Interviewer: The target is an actinomycete protein with a limonene-1,2-epoxide hydrolase domain: MSANDPLRTVLDFFRAFEGNDVEEAIKFVADDLEYVNVPLGFDAGTVIGPEGMRAVLGPAFAGVSRNEFIVRTTATNGDTVFVERLDRHRLANGWAELPVNGVFTVRDGKITQWRDYFDMNVFVTQMAASA

The starting minibinder is: SKKEEKIKKDLEKLKKLAERKKINMPDEAILILLKAAEKKGVKLKFDEDGELSVVGKFKKSDSENTKARILNLLNLFAFFFGLDPDGIEIEDVD

This is the structural model for those sequences.
Amino acid sequence: MSANDPLRTVLDFFRAFEGNDVEEAIKFVADDLEYVNVPLGFDAGTVIGPEGMRAVLGPAFAGVSRNEFIVRTTATNGDTVFVERLDRHRLANGWAELPVNGVFTVRDGKITQWRDYFDMNVFVTQMAASA
Amino acid sequence: SKKEEKIKKDLEKLKKLAERKKINMPDEAILILLKAAEKKGVKLKFDEDGELSVVGKFKKSDSENTKARILNLLNLFAFFFGLDPDGIEIEDVD
Repeated sequence: MSANDPLRTVLDFFRAFEGNDVEEAIKFVADDLEYVNVPLGFDAGTVIGPEGMRAVLGPAFAGVSRNEFIVRTTATNGDTVFVERLDRHRLANGWAELPVNGVFTVRDGKITQWRDYFDMNVFVTQMAASA
Repeated sequence: SKKEEKIKKDLEKLKKLAERKKINMPDEAILILLKAAEKKGVKLKFDEDGELSVVGKFKKSDSENTKARILNLLNLFAFFFGLDPDGIEIEDVD
């Protein structure tokens, strides 16, 4: 059982996802996880639980061979964790790099909320160029 | 040019699709995807309801890397526009 440290849980979650293995990352999330890609819109960008993660992140990132999550600044307020980071995704033609601000809620050693804020034009530009 | 006219027509169709699905896609982001699709020979198909399918074409002469790059782009359209698996098609061409 992981330590009851919300920041530790989030950092371990990132490490587990470096190999782009959704099943390893899912071990860190709650059954009722709400994962939101905010720039897509709160409705269209929302994924629910491990099943939702498999359905969306598996196909969407199928061509990614590795992820790097370079943490810059963190802050914690109770169960809420803020992580400023640079996400790097390796695709067929190179690395896509995306600055992301993430907000996480951790309960009982599991992530229950995960919201990512980022610039859509940067994301699309980086992913399309690396593809 | 005819390529620019095609991209402009597809942009308007994708904007309408995003509005229907309440997807927040800026025009500039859609244009980036459309230019990438044109460059890689990815074809966009819209059915009578305006729903999108994306078609990748694999030539026998294409390297594994070329095929992976086409697949990556198909997956990006699926991610940003919420396509079902049926909305992604592969055509083997000569």

Where do they meet?

Designer: Binder helices 2 and 3 and a loop cover a hydrophobic target patch that includes L40, M120, F123, V124 and M127, bordered by A92, N93 and A131. Every structure and binding effect here is computed, not measured.

Interviewer: After the binder mutations A68L+R69L, does predicted binding go down?

Designer: Yes, it does. On helix 3, both leucines rest against target A92, but R69's hydrogen bond to the backbone of target A131 disappears. A leucine side chain cannot donate one, which may explain the loss.

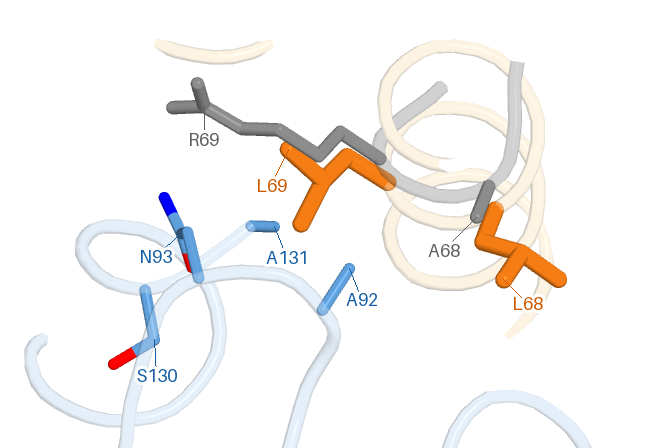
R69L and A68L beside target A92, N93 and A131, with old side chains gray, new ones orange and target residues blue. The close-ups each come from a single predicted structure, whose polar contacts are dashed; the text counts only contacts that most of the models share.

Interviewer: Would I23F+P26Q+L33M be a gain or a loss?

Designer: A predicted loss. In the loop, F23 only grazes target A44, where isoleucine packed. Q26 trades packing on target M120 for a hydrogen bond to N121, while M33 keeps target V124. Neighbouring loop contacts vanish too, suggesting a poorer fit.

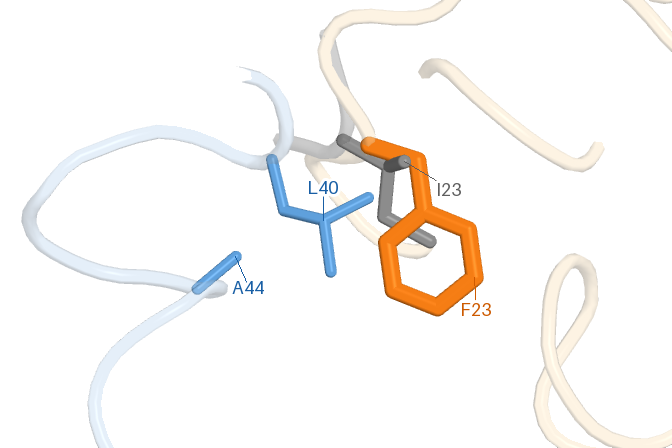
I23F beside target L40 and A44.

Interviewer: How does E28Q+N75Y+F79L change binding?

Designer: It erodes predicted binding. Q28 loses the hydrogen bond to target N121, and Y75 shifts from target A60 to A62. The smaller L79 no longer reaches target L40 or V56, perhaps leaving that hydrophobic surface underfilled.

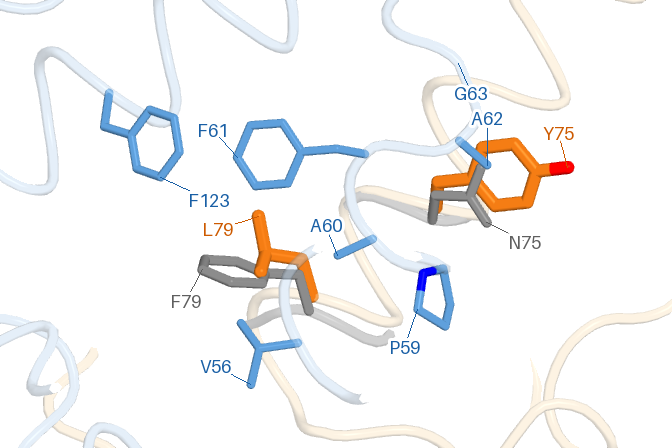
F79L and N75Y near target V56, A60, A62 and F123.

Interviewer: What's the effect of N65F+L76V?

Designer: Positive, as modelled, so this becomes the running best. On helix 3, F65 lays its ring against target A92 and N93, replacing a hydrogen bond, while V76 keeps target M127 but loses A128. Binder N72 gains hydrogen bonds to the target backbone at G63 and A92, and K22 a salt bridge to target D43. Neither mutation can claim sole credit.

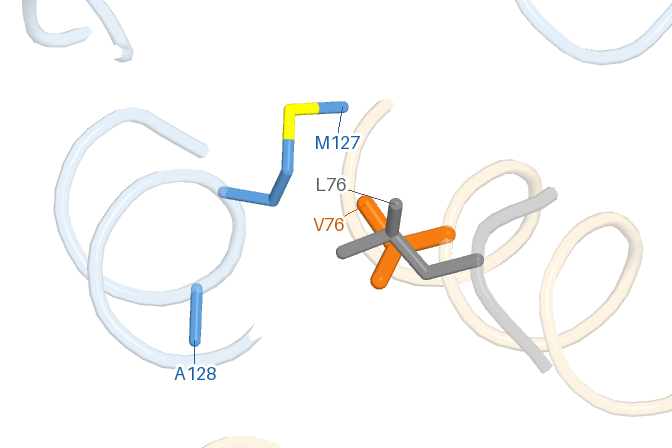
L76V beside target M127 and A128.

Interviewer: Does binding get worse or better with K22L+P26L?

Designer: Worse, the prediction says. Uncharged L22 cannot keep the salt bridge to target D43, and L26 moves from target M120 to N121. Between them, binder N24 loses its hydrogen bonds to target P39 and L40.

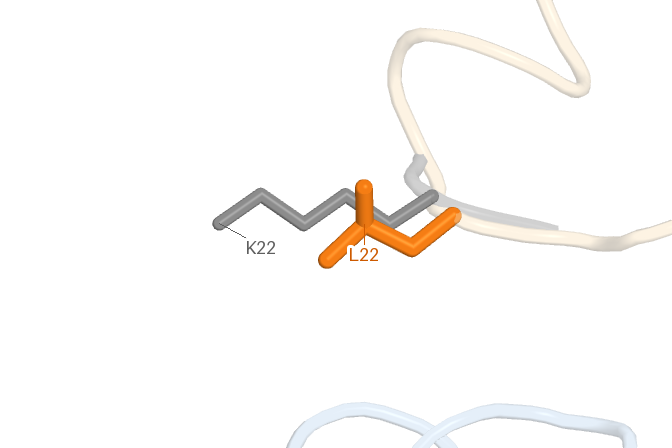
K22L, with the old binder laid onto the new pose and no target residue close enough to draw.

Interviewer: Is complex formation favoured or disfavoured by F65S+N72K?

Designer: Strongly disfavoured, by computation. Little S65 makes no lasting contact. K72 retains target A131 but loses L91 and the backbone hydrogen bonds to G63 and A92, which probably suit asparagine's compact amide better.

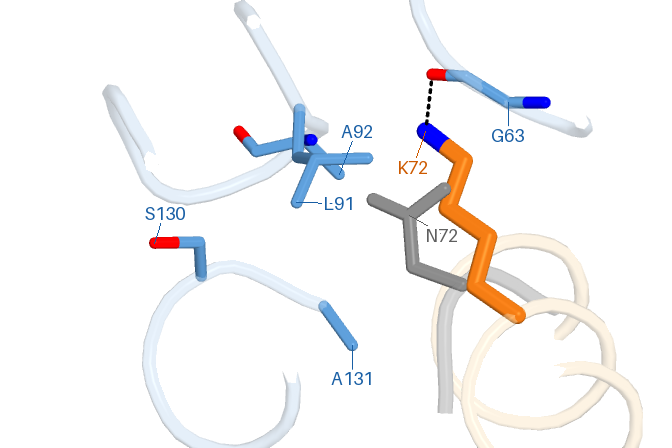
N72K near target G63, L91, A92 and A131.

Interviewer: With K40H+F65N+G87D, does predicted binding drop?

Designer: Yes, sharply. Binder H40 loses lysine's hydrogen bond to target A131, N65 only brushes target A92 and N93, and position 87 stays out of contact. N72's hydrogen bonds also go, so the ring at 65 may help seat helix 3.

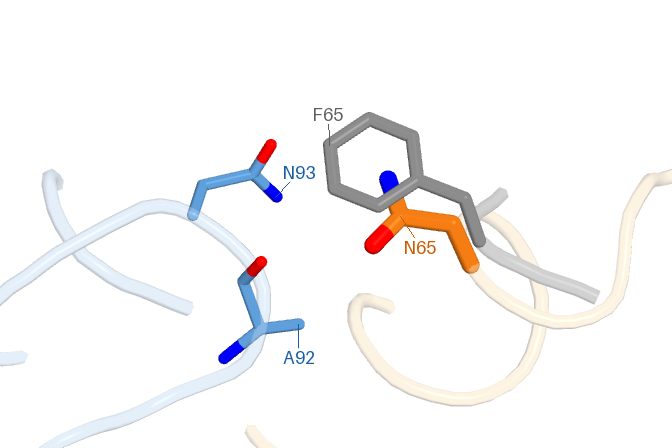
F65N beside target A92 and N93.

Interviewer: Is N24Q+V76L+F80V a gain or a loss?

Designer: A predicted gain, and the new running best. Restored L76 spans target F123, M127 and A128, while the smaller V80 keeps only F123. Q24 bonds backbone to backbone with target P39, and K22's salt bridge goes. Leucine beside valine may fit better, though the contacts don't settle why.

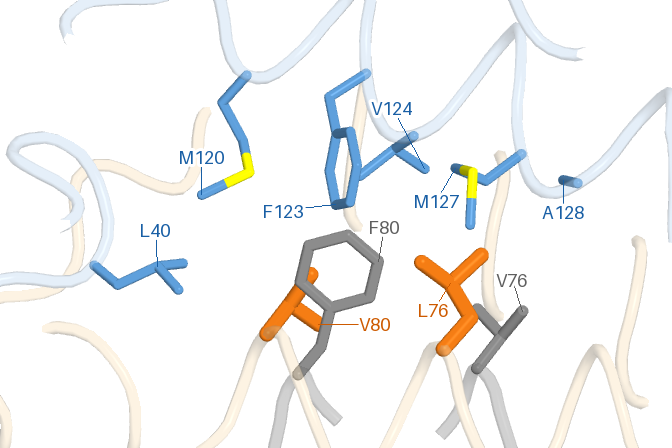
F80V and V76L near target M120, F123, M127 and A128.

Interviewer: What does K22F+V80Y do to binding?

Designer: It severely erodes predicted binding, leaving no reliable pose to inspect. K22 was peripheral, whereas V80 lay against target F123. Phenylalanine fitted at 80 earlier, so tyrosine's hydroxyl might be unwelcome there, but that is conjecture.

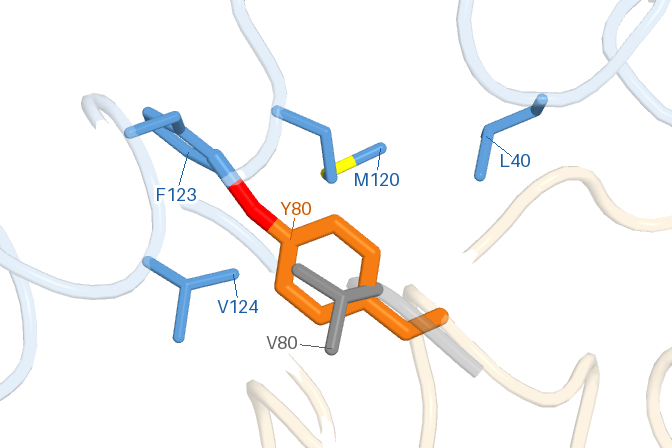
V80Y near target L40, M120, F123 and V124.

Interviewer: And the effect of L33F+R69N?

Designer: Strongly negative in the model. On helix 2, F33 still meets target V124. The shorter N69 hydrogen-bonds to target N93 instead of A131's backbone, and N72 loses its bond to target A92. Arginine's reach may matter, beyond its polarity.

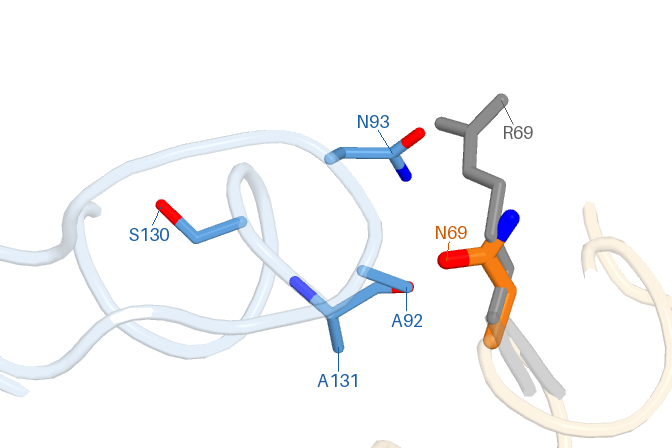
R69N near target A92, N93 and A131.

Interviewer: Is binding worse or better with L33F+K40F+R69L?

Designer: Predicted to be far worse, with no trustworthy placement. Binder L33 packed on target V124, K40 skimmed A128 and A131, and R69 bonded to A131. Losing arginine is again a suspect, but so are the new rings.

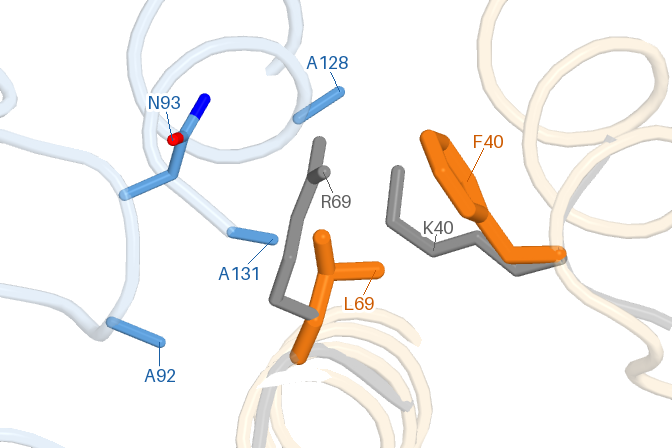
R69L and K40F, laid onto the earlier design's pose, near target A92, N93, A128 and A131.

Interviewer: Does A29F+N72H favour or disfavour the complex?

Designer: It heavily disfavours the modelled complex, and the pose is too uncertain to read. Binder A29 sat against target N121 and V124, possibly leaving no room for a ring. Histidine may also fail to reproduce N72's hydrogen bonds.

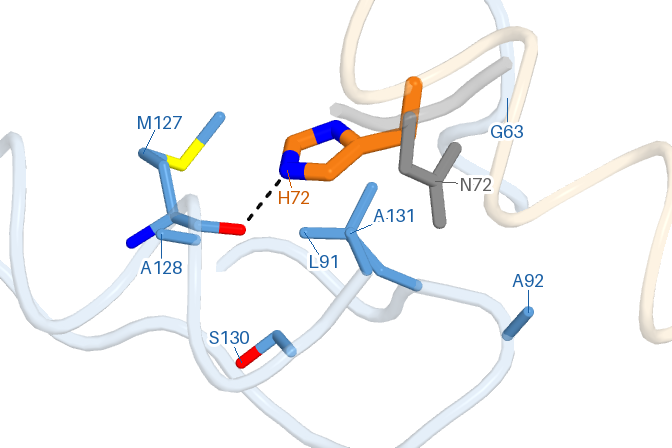
N72H near target G63, L91, A92 and A131.

Interviewer: After E28D+N75E, does predicted binding fall?

Designer: No, it stays about level, and the running best stands. Before and after, position 28 only skims target N121, and 75 skims target P59 and A62. Such marginal contacts probably contribute little.

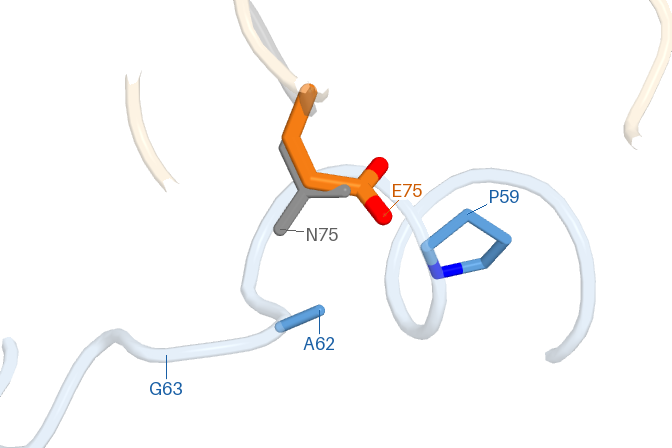
N75E near target P59, A62 and G63.

Interviewer: Gain or loss for N72T+L73V?

Designer: A predicted loss. Position 73 remains marginal, while T72 keeps target A131 but loses L91 and the hydrogen bonds to G63 and A92. Threonine is polar, but apparently no substitute for the amide.

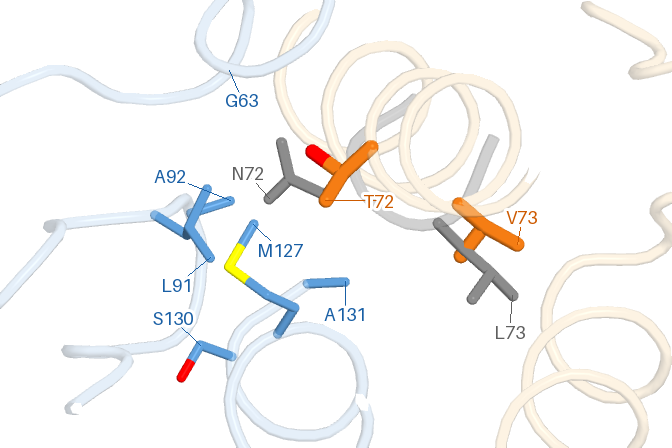
N72T and L73V near target G63, L91, A92 and A131.

Interviewer: How does A68K+G82M alter binding?

Designer: It boosts predicted binding and becomes the running best. K68 packs against target A92, which alanine scarcely reached. In the loop after helix 3, M82 reaches target L40 and A44, where glycine offered nothing. Binder K40 and R69 also gain packing. Broader coverage probably helps, though the mutations' shares are unknown.

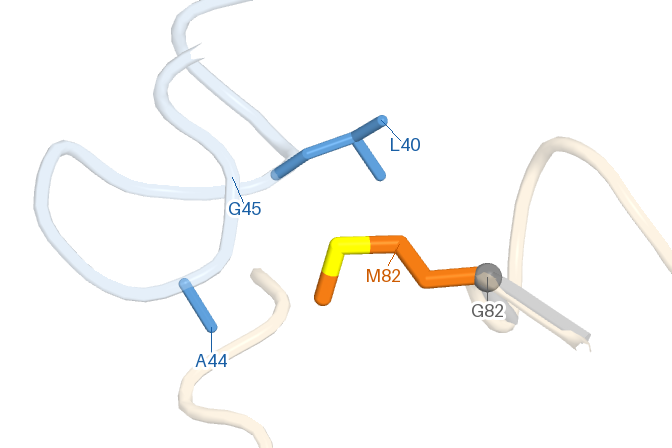
G82M beside target L40, A44 and G45.

Interviewer: What's the effect of F65Q+L73A+F79L?

Designer: Very negative, as computed. Q65 slips from packing on target A92, L79 loses target L40 and V56, and A73 stays marginal. R69's hydrogen bond goes too. This fits the earlier signs that both aromatic rings matter.

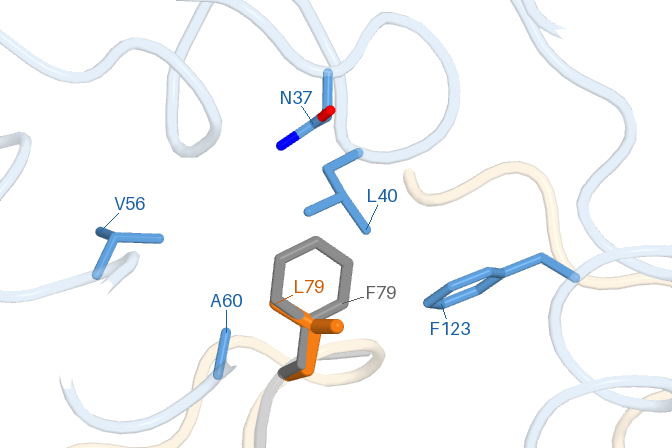
F79L near target L40, V56, A60 and F123.

Interviewer: Does P26L+E28K+L76F make binding worse or better?

Designer: Worse, in the prediction. L26 loses target M120, K28 makes no stable contact, and F76 trades target A128 for V124. Binder A29, I32 and V80 lose contacts too, so the bulkier ring may be displacing its neighbours.

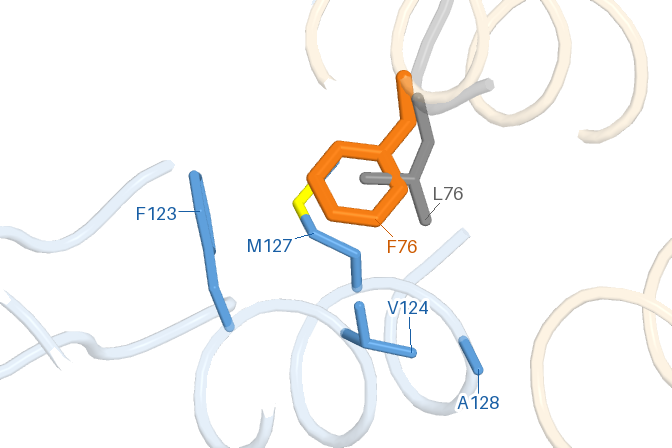
L76F near target F123, V124, M127 and A128.

Interviewer: Which design is best overall?

Designer: The one carrying N24Q+N65F+A68K+F80V+G82M, with leucine restored at 76. It is predicted to bind far better than the start, through a confidently modelled interface: SKKEEKIKKDLEKLKKLAERKKIQMPDEAILILLKAAEKKGVKLKFDEDGELSVVGKFKKSDSEFTKKRILNLLNLFAFVFMLDPDGIEIEDVD

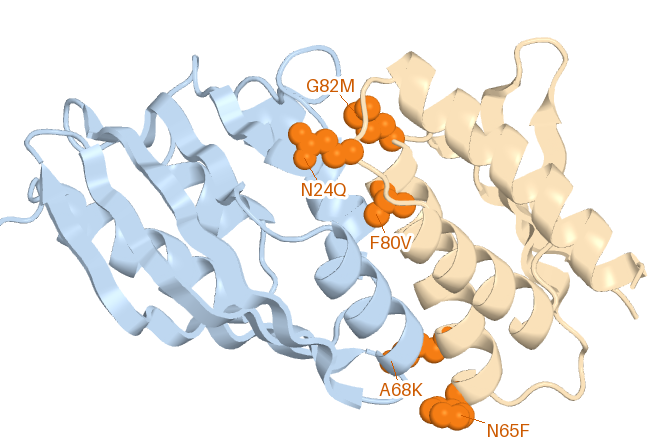
The final complex, target pale blue and binder pale orange, with side chains that differ from the start as orange spheres.

Interviewer: What does this target want from a binder?

Designer: The predictions favour hydrophobic binder side chains over the central patch: F79 on target L40, V56 and F123, L76 and V80 around F123, and M82 on L40 and A44. Compact A29, with I32 and L33, covers target V124, while P26 meets M120.

At the border, they favour F65 and K68 against target A92, with N72 and R69 hydrogen-bonding to the target backbone. Positions 28 and 75 look tolerant of acidic residues.

They discourage replacing N72 or R69, polar residues at 65, leucine at 26 or 79, phenylalanine at 29, 33 or 76, and tyrosine at 80. Since the mutations came in groups, each preference remains an inference.